# Supplementary Note: Sequential Substitutions in a Three-Helix Minibinder Against a Nucleotidyltransferase Domain

## Starting design

The target is the polymerase beta nucleotidyltransferase domain-containing protein from Candidatus Aerophobetes; the sequence used may be one domain of it. The binder is a 72-residue minibinder. All structures here are modelled, and the binding effects, however plausible, are predictions that no experiment has tested.

Target sequence: MERPSLNIYDREKRQSRMPIRKELKRYDLQFVREKLSPFFTKSRVILAYLFGSQVKGEIGPMSDIDIAVLWNKDEKEKLKKSLLLQSQIKERLCAEYIEVGSLNDQTLSFCYNVIKDGICIFGKEKDRVEYETSILNEYLDFSYLAEEYNRAFSQAIRKEK

Starting binder sequence: MSILEEIRELFKAFKKAKKVDSDERRKVLRSILKQLEELFDDLKKDGGDEDDEDLLFIIEIIMELVKYYLNQ

Predicted starting complex, target first:
């Protein structure tokens, strides 16, 4: 059995408008981490994940790079700071289509998909582990309750008949 | 017990164990890791549909989290 790498798997399952980006993603990831870390540090971002819009299967310039950031719970200006980061990153990388979103304001499903499919590009390992533990805690509780509801619903339907 | 229920129970045990700062923590975490590896192998051997792939991914994340605390 092949043991998968801890790195995010290659997303080139379908033809991409930017295949060169995927060929260089390990090297580009290291470059991206180095160039973006000062912005995340100065803004006091706790964690940042890179994730791709190419999974949607859309052809076009919807987004080259999607970044999800985790802010401290006390941060009052998450939207403003996320938009500022977006502008700074666009300039630093000379990339036209960058989206920066806040994990703090997203659904559980979105956050779970980011930790599943994305690459953590900034933050302390302890903070990543704690965050991902908390997301899994909520996700597994949600999945369990959904199974309980479906079981109870199925039983109630049978008894009415 | 369903696979999801088994995963949840191992995850609960992990959360409880990581709060204990001792050699006993390592023993419990190694046991949890072994059980997760067995669950992963059993699920993979049965051949995966889409739901099984998501469960395999969850198991892999939990194993990564357990390994982090084992290396502390």
């Amino acid at each position: 059995m092949e043991r998968p790498s801890l790195n995010i798997y290659d997303r080139e399952k379908r033809q991409s408008r930017m295949p060169i980006r995927k060929e260089l993603k390990r090297y580009d990831l290291q470059f991206v981490r180095e160039k973006l870390s000062p912005f995340f540090t100065k803004s006091r971002v706790i964690l940042a994940y890179l994730f791709g819009s190419q999974v949607k299967g859309e052809i076009g310039p919807m987004s080259d790079i999607d970044i999800a950031v985790l802010w401290n719970k006390d941060e009052k200006e998450k939207l403003k700071k996320s938009l500022l980061l977006q502008s700074q990153i666009k300039e630093r990388l000379c990339a036209e289509y960058i989206e920066v979103g806040s994990l703090n304001d997203q659904t559980l499903s979105f956050c779970y998909n980011v930790i599943k499919d994305g690459i953590c590009i900034f933050g302390k390992e302890k903070d990543r582990v704690e965050y991902e533990t908390s997301i899994l805690n909520e996700y597994l509780d949600f999945s369990y309750l959904a199974e309980e509801y479906n079981r109870a619903f199925s039983q109630a339907i049978r008894k009415e008949k | 017990m369903s696979i999801l229920e088994e995963i949840r129970e191992l995850f609960k045990a992990f959360k409880k164990a990581k709060k204990v700062d001792s050699d006993e923590r390592r023993k419990v975490l190694r046991s949890i890791l072994k059980q997760l590896e067995e669950l992963f192998d059993d699920l993979k051997k049965d051949g995966g549909d889409e739901d099984d792939e998501d469960l395999l991914f969850i198991i892999e994340i939990i194993m990564e989290l357990v390994k982090y605390y084992l290396n502390q």

The binder meets a helical surface of the target, running roughly from Tyr112 to Glu148, through its helices 1 and 3. On helix 1, Leu4 packs against target Ser143 and Glu147, Ile7 against Leu140, and Phe11 against Thr133, Leu136, Asn137 and Leu140. Arg8 forms a salt bridge with target Asp141, and Lys15 hydrogen-bonds to Asn137. On helix 3, Asp54 bridges to target Lys116 and hydrogen-bonds to Tyr112. Phe57, Ile58, Ile61, Leu65, Tyr68 and Tyr69 supply most of the packing there. Binder Glu64 pairs with target Arg128 but also lies near Glu132, a like charge.

Each round alters the parent sequence, meaning the best design so far. A substitution is carried forward only if its round improves predicted binding.

## Round 1: F11I and L65F

With F11I on helix 1 and L65F on helix 3, predicted binding is improved, and both substitutions enter the parent sequence. Phe11 touches four target residues, whereas Ile11 keeps only Asn137. Leu65 packs on Val129 and Thr133; Phe65 packs on Val129 and Glu132. The whole pose shifts: Leu4 gains Tyr144, Phe14 gains Val129, and Lys15 exchanges its hydrogen bond to Asn137 for packing on Thr133. The gain may come from this resettling, but the contacts do not show which substitution is responsible.

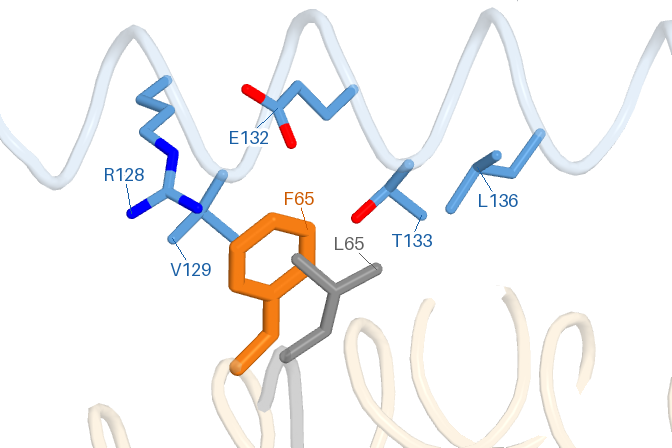
Close-up of L65F, with the old side chain in gray, the new one in orange, and target residues Arg128, Val129, Glu132, Thr133 and Leu136 in blue. These views use one predicted model apiece and draw its polar contacts as dashes; the text goes by what most predictions agree on, which may be fewer bonds.

## Round 2: S2W and I62N

S2W lies in the N-terminal loop and I62N on helix 3. The pair is strongly disfavored by the calculation, so the parent sequence stands. Residue 2 has no steady target contact as either serine or tryptophan. Ile62 packs on target Leu136, and Asn62 loses that contact. A polar amide is probably a poor substitute for a hydrophobic side chain beside leucine, which makes I62N the likelier culprit, though the pair is not separated. Phe14, Lys15 and Lys18 also lose contacts, including the salt bridge from Lys18 to Glu130.

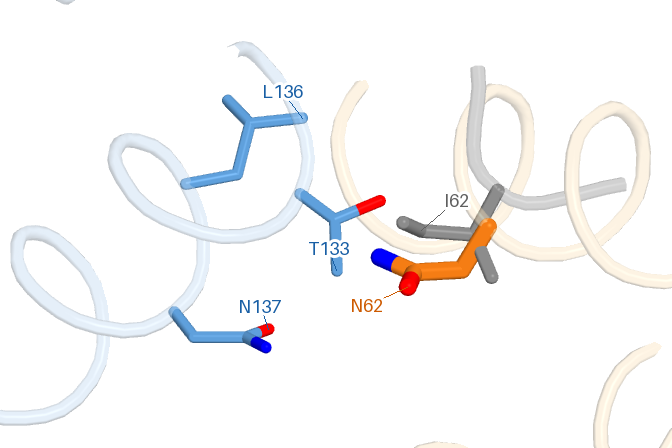
Close-up of I62N, with target residues Thr133, Leu136 and Asn137.

## Round 3: F57E

When F57E is made alone on helix 3, computed binding goes down sharply, and the substitution is dropped. In the parent sequence, Phe57 packs on target Tyr112, Ile115 and Lys116. The model does not place the glutamate variant reliably, so its new contacts cannot be read. The likely problem is a charged group replacing an aromatic one beside Tyr112 and Ile115; the nearby positive charge of Lys116 evidently does not compensate in the prediction.

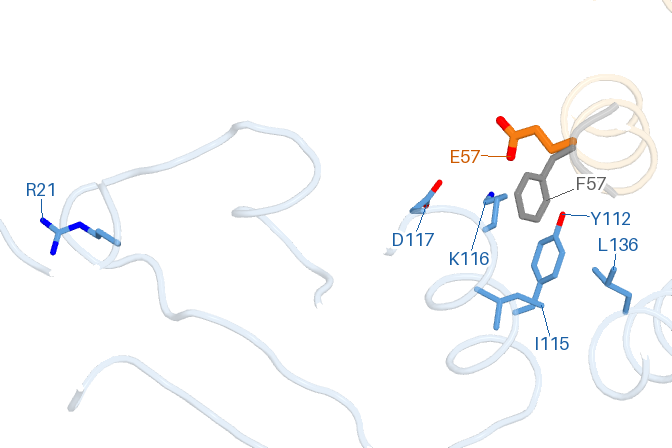
Close-up of F57E, with target residues including Tyr112, Ile115 and Lys116.

## Round 4: E5W

E5W, near the start of helix 1, leaves predicted binding essentially unchanged, and the parent sequence keeps Glu5. Both the glutamate and the much larger tryptophan pack on target Tyr144. An extra aromatic surface might be expected to help beside a tyrosine, yet the modelled contact involves the same single residue, which may be why little changes.

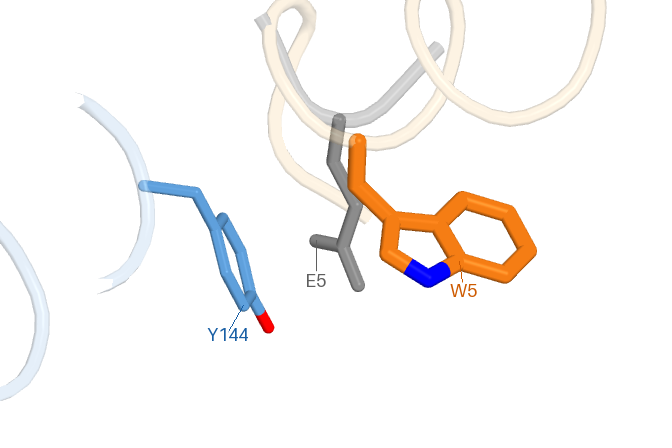
Close-up of E5W, with target residue Tyr144.

## Round 5: K15M

Computed binding goes up with K15M, a single substitution on helix 1, and Met15 joins the parent sequence. Lys15 packs only on target Thr133, while Met15 packs on both Thr133 and Asn137. Its neighbor Lys12 gains a hydrogen bond to Asn137 and a salt bridge with Asp141, although Phe14 loses its contact with Val129. A long, uncharged side chain appears to suit this spot better than a charged one. Because nothing else is changed, the predicted gain belongs to this substitution.

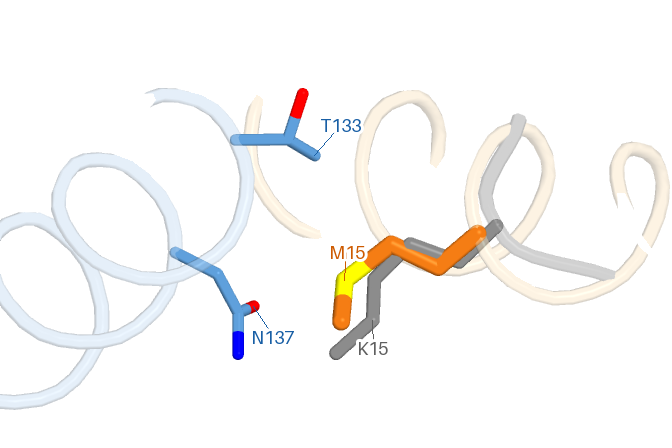
Close-up of K15M, with target residues Thr133 and Asn137.

## Round 6: I7N, F14W and K18H

Three helix 1 substitutions, I7N, F14W and K18H, together rank far lower than the parent sequence, and none is kept. Before the change, Ile7 packs on target Leu140, Phe14 packs on Thr133, and Lys18 forms a salt bridge with Glu130. Afterward, the model gives no trustworthy placement for any of the three. Asn7 would set a polar group against leucine, a plausible source of trouble, but the round cannot divide the blame.

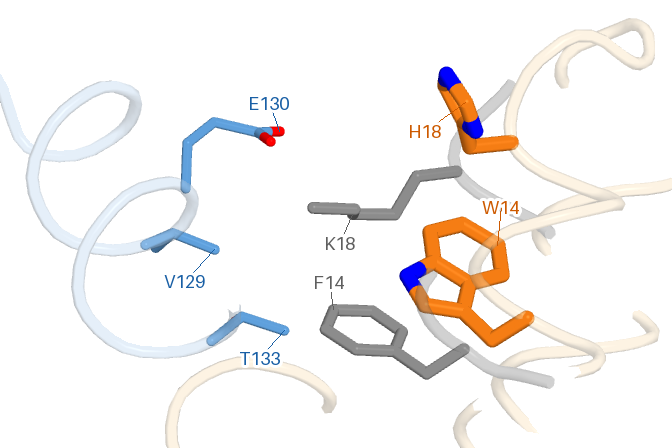
Close-up of F14W and K18H, the variant laid onto the earlier design's pose, with target residues Val129, Glu130 and Thr133.

## Round 7: F14Y

Predicted binding holds level when F14Y is made alone, and Phe14 stays. Tyr14 keeps the packing on target Thr133 and adds a hydrogen bond to it. Elsewhere, Leu4 gains Glu147 and Ile11 gains Leu136 and Leu140, while Ile58 and Ile62 both lose Leu136. The new polar contact may simply be offset by the packing lost on helix 3.

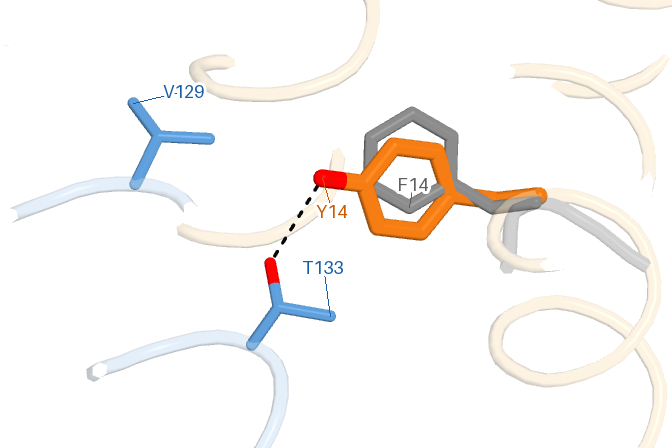
Close-up of F14Y, the old binder laid onto the new pose, with target residues Val129 and Thr133.

## Round 8: R8K, D54Q and F65L

R8K, D54Q and F65L are tried together, and predicted binding is greatly reduced; the parent sequence is retained. Lys8 keeps the salt bridge to target Asp141 but loses the packing that Arg8 has on Leu140 and Tyr144. Gln54 loses both the salt bridge to Lys116 and the hydrogen bond to Tyr112, gaining one to Tyr139. Leu65 keeps Val129 and Glu132 and adds Thr133. Lys12 also loses its contacts with Asn137 and Asp141. Neutral glutamine cannot replace the charge pairing of Asp54, which probably contributes, but the three effects remain entangled.

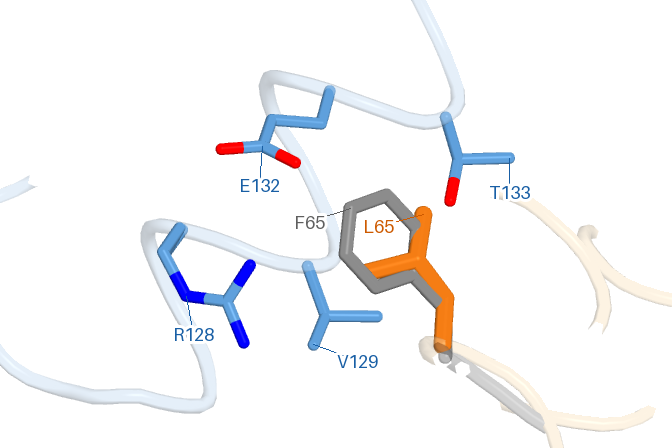
Close-up of F65L, the old binder laid onto the new pose, with target residues Arg128, Val129, Glu132 and Thr133.

## Round 9: L4I and I7V

L4I and I7V, both on helix 1, make no real difference to computed binding, and neither is adopted. Leu4 packs on target Ser143 and Tyr144; Ile4 packs on Leu140 and Tyr144. Residue 7 packs on Leu140 as isoleucine or valine. Both exchanges preserve hydrophobic character, a likely reason for the level result.

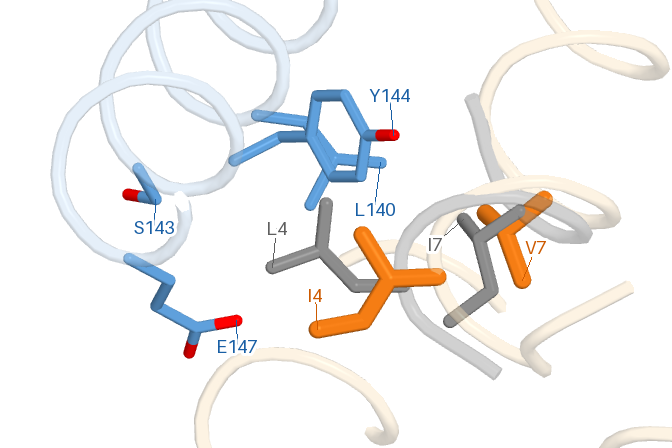
Close-up of L4I and I7V, with target residues Leu140, Ser143, Tyr144 and Glu147.

## Round 10: E37K

E37K, on helix 2, ranks about level with the parent sequence, which is left as it is. Neither Glu37 nor Lys37 has a steady contact with the target. Even a full reversal of charge seems to matter little this far from the interface.

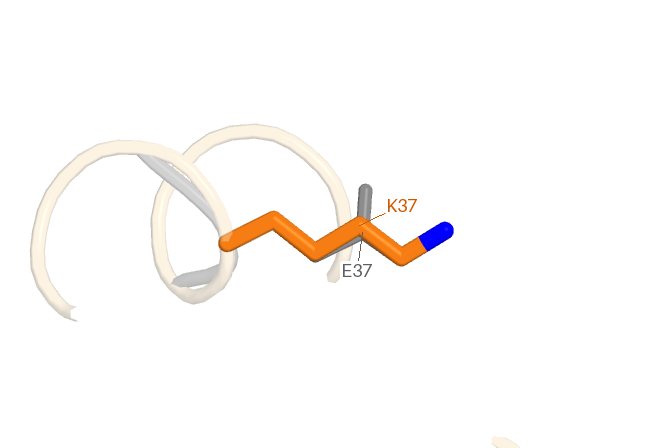
Close-up of E37K, the old binder laid onto the new pose, with no target residue close enough to be drawn.

## Round 11: K18Q and F65I

The combination of K18Q on helix 1 and F65I on helix 3 leaves predicted binding about where it was, and the parent sequence continues. Gln18 loses the salt bridge that Lys18 makes with target Glu130. Ile65 retains the contacts of Phe65 with Val129 and Glu132 and adds Thr133. Ile11 also gains Leu136 and Leu140, while Phe57 loses Tyr112. The lost charge pairing may be balanced by added packing, though two opposing effects could be hidden in the pair.

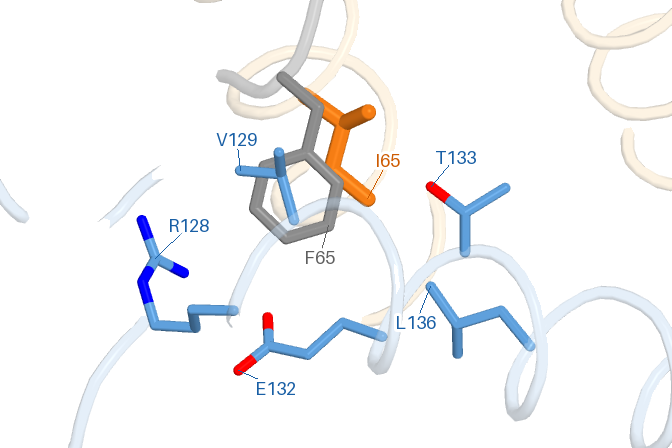
Close-up of F65I, with target residues Arg128, Val129, Glu132, Thr133 and Leu136.

## Round 12: E5F, R8L and Y68L

E5F, R8L and Y68L together are strongly disfavored by the calculation, and all three are discarded. Phe5 still packs on target Tyr144 but loses the hydrogen bond Glu5 makes to it. Leu8 touches the same residues as Arg8, namely Leu140, Asp141 and Tyr144, without the salt bridge to Asp141. Leu68 keeps only Glu125, where Tyr68 also packs on Lys126 and Val129. The pose shifts as well. The loss of positive charge opposite Asp141 is one likely cause, but not an isolated one.

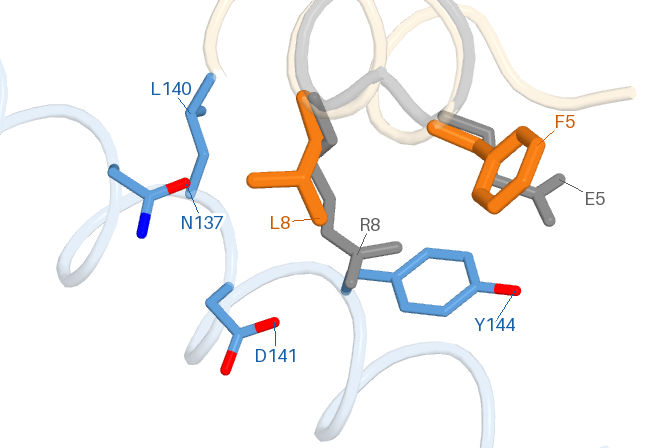
Close-up of R8L and E5F, with target residues Asn137, Leu140, Asp141 and Tyr144.

## Round 13: D51Q

D51Q, at the beginning of helix 3, has no appreciable effect on predicted binding, so Asp51 remains. Neither side chain makes a steady contact with the target, which fits the flat result.

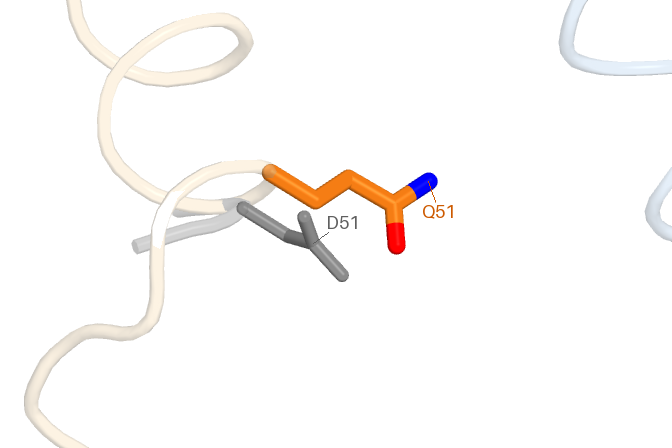
Close-up of D51Q, with no target residue close enough to be drawn.

## Round 14: I58Q, I61L and E64R

Three helix 3 substitutions, I58Q, I61L and E64R, rank higher together than the parent sequence, and all are carried forward. Ile58 packs on target Tyr112, Leu136, Tyr139 and Leu140; Gln58 packs only on Leu136 but hydrogen-bonds to Tyr112. Leu61 keeps the packing of Ile61 on Leu136. Glu64 pairs with Arg128 and lies near Glu125, whereas Arg64 pairs with Glu132 and lies near Arg128. Leu4 and Ile11 also gain packing. The new hydrogen bond may help offset the lost packing at residue 58, but no single substitution can claim the predicted gain.

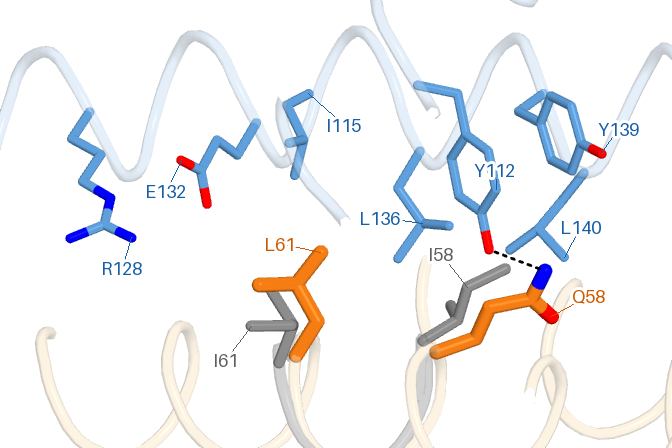
Close-up of I58Q and I61L, with target residues including Tyr112, Leu136, Tyr139 and Leu140.

## Round 15: E5M, F65Q and Y68M

With E5M, F65Q and Y68M in place, computed binding falls steeply, and the parent sequence is unchanged. Met5 still packs on target Tyr144 and removes a like charge near Glu148. Gln65 gains a hydrogen bond to Thr133 but loses packing on Glu132. Met68 keeps Val129 and loses Glu125 and Lys126. Replacing two aromatic side chains on helix 3 probably weakens the packing there, though the round does not say which loss matters more.

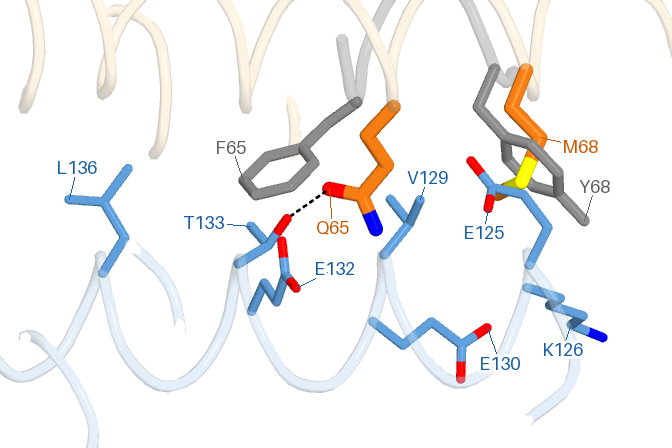
Close-up of F65Q and Y68M, with target residues including Glu125, Lys126, Val129, Glu132 and Thr133.

## Round 16: I7V and Q58E

I7V on helix 1 and Q58E on helix 3 together cause a large drop in predicted binding, and neither is kept. Ile7 packs on target Leu140, while Gln58 packs on Leu136 and hydrogen-bonds to Tyr112. The model cannot place either replacement dependably. Since I7V is harmless alongside L4I in Round 9, suspicion falls on Q58E, perhaps because it brings a negative charge to a largely uncharged patch. The earlier parent sequence was different, so this remains tentative.

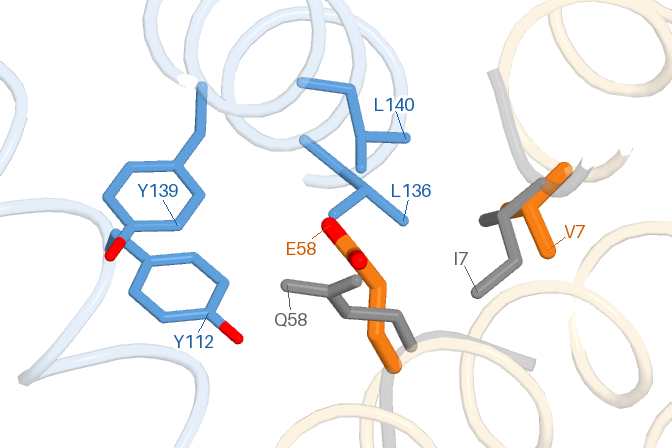
Close-up of Q58E and I7V, the variant laid onto the earlier design's pose, with target residues Tyr112, Leu136, Tyr139 and Leu140.

## Round 17: R64P

R64P, made alone within helix 3, ranks far below the parent sequence and is rejected. Arg64 forms a salt bridge with target Glu132, despite lying near Arg128. With proline, the model no longer yields a dependable placement. Proline commonly disrupts helices, so the damage probably extends beyond one lost charge pair.

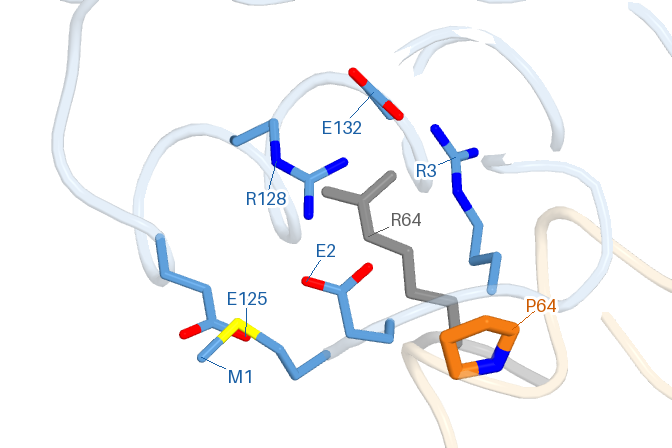
Close-up of R64P, with target residues including Glu125, Arg128 and Glu132.

## Round 18: M15H and D54E

M15H on helix 1 and D54E on helix 3 together reduce predicted binding by a wide margin, and the parent sequence keeps Met15 and Asp54. Yet His15 still packs on target Thr133 and Asn137, and Glu54 preserves the hydrogen bond to Tyr112 and the salt bridge to Lys116, even adding packing on Lys116. The only recorded loss is the contact between Ile11 and Thr133. These contacts do not explain so large a fall.

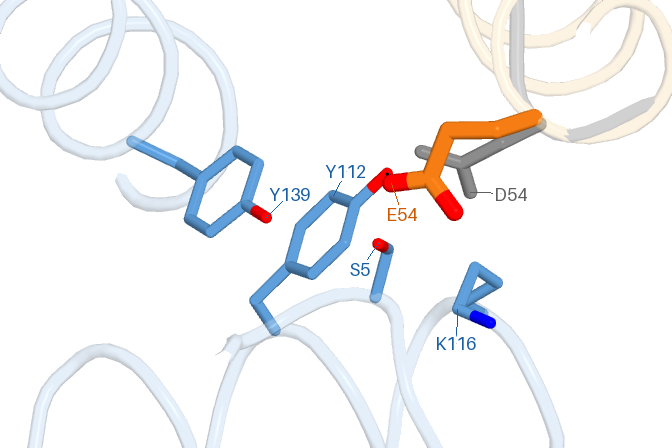
Close-up of D54E, the old binder laid onto the new pose, with target residues Ser5, Tyr112, Lys116 and Tyr139.

## Round 19: I7V, F57Y and F65Q

I7V, F57Y and F65Q together bring a large decrease in computed binding, and none is adopted. Val7 has only a marginal contact with target Leu140. Tyr57 keeps Tyr112 and Lys116 but trades packing on Ile115 for a hydrogen bond to that residue's backbone. Gln65 again exchanges packing on Glu132 for a hydrogen bond to Thr133. Leu4 also loses Ser143 and Glu147. The added polar contacts probably do not repay the lost packing, though the shares cannot be separated.

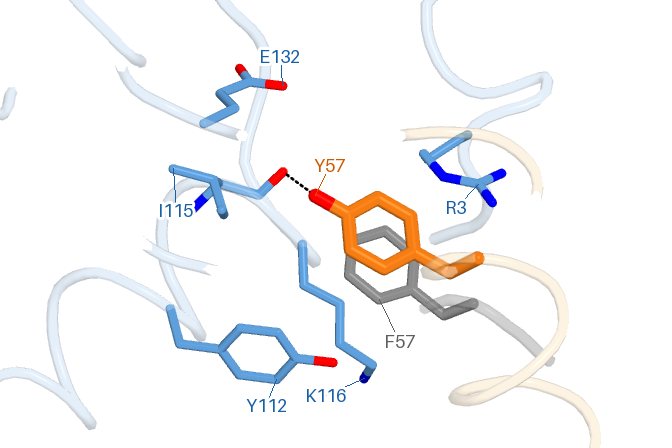
Close-up of F57Y, with target residues including Tyr112, Ile115 and Lys116.

## Final design

The best design overall is the parent sequence established in Round 14. It carries F11I, K15M, I58Q, I61L, E64R and L65F, and its predicted binding is far better than that of the starting design.

Final binder sequence: MSILEEIRELIKAFMKAKKVDSDERRKVLRSILKQLEELFDDLKKDGGDEDDEDLLFQIELIMRFVKYYLNQ

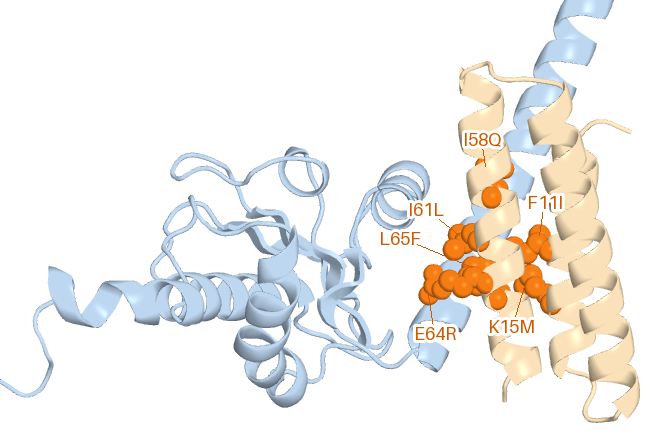
The whole final complex, with the target in pale blue, the binder in pale orange, and the side chains that differ from the start as orange spheres.

## What this target wants from a binder

The predictions favor a binder that lays two helices along the target surface, with hydrophobic packing at the center and matched charges around it. Phe57 has the clearest support: glutamate alone is very costly there, so an aromatic side chain against Tyr112, Ile115 and Lys116 is the safe choice. Position 15 favors methionine over lysine, also on single-substitution evidence.

Positions 7, 62 and 65 appear to need hydrophobic side chains. Valine at 7 is tolerated in one pairing, whereas asparagine at 7 or 62 and glutamine at 65 appear only in rounds that fail by a wide margin. Isoleucine at 65 is tolerated alongside K18Q. Tyr68 is best kept, since both leucine and methionine occur in heavily disfavored combinations. Position 14 accepts phenylalanine or tyrosine about equally.

Among the charged positions, Arg8 opposite Asp141 and Asp54 opposite Lys116 deserve to be preserved. Every round that alters either one fares much worse, although always with other substitutions present. At position 64, arginine belongs to a favored trio and can pair with Glu132; proline should be avoided. Glutamine at 58 belongs to the same trio, while glutamate there is suspect.

Positions 37 and 51 lie away from the interface and offer little leverage. A final caution comes from Round 18, where nearly all the local contacts survive and predicted binding still collapses: a tidy contact list does not by itself indicate a good design.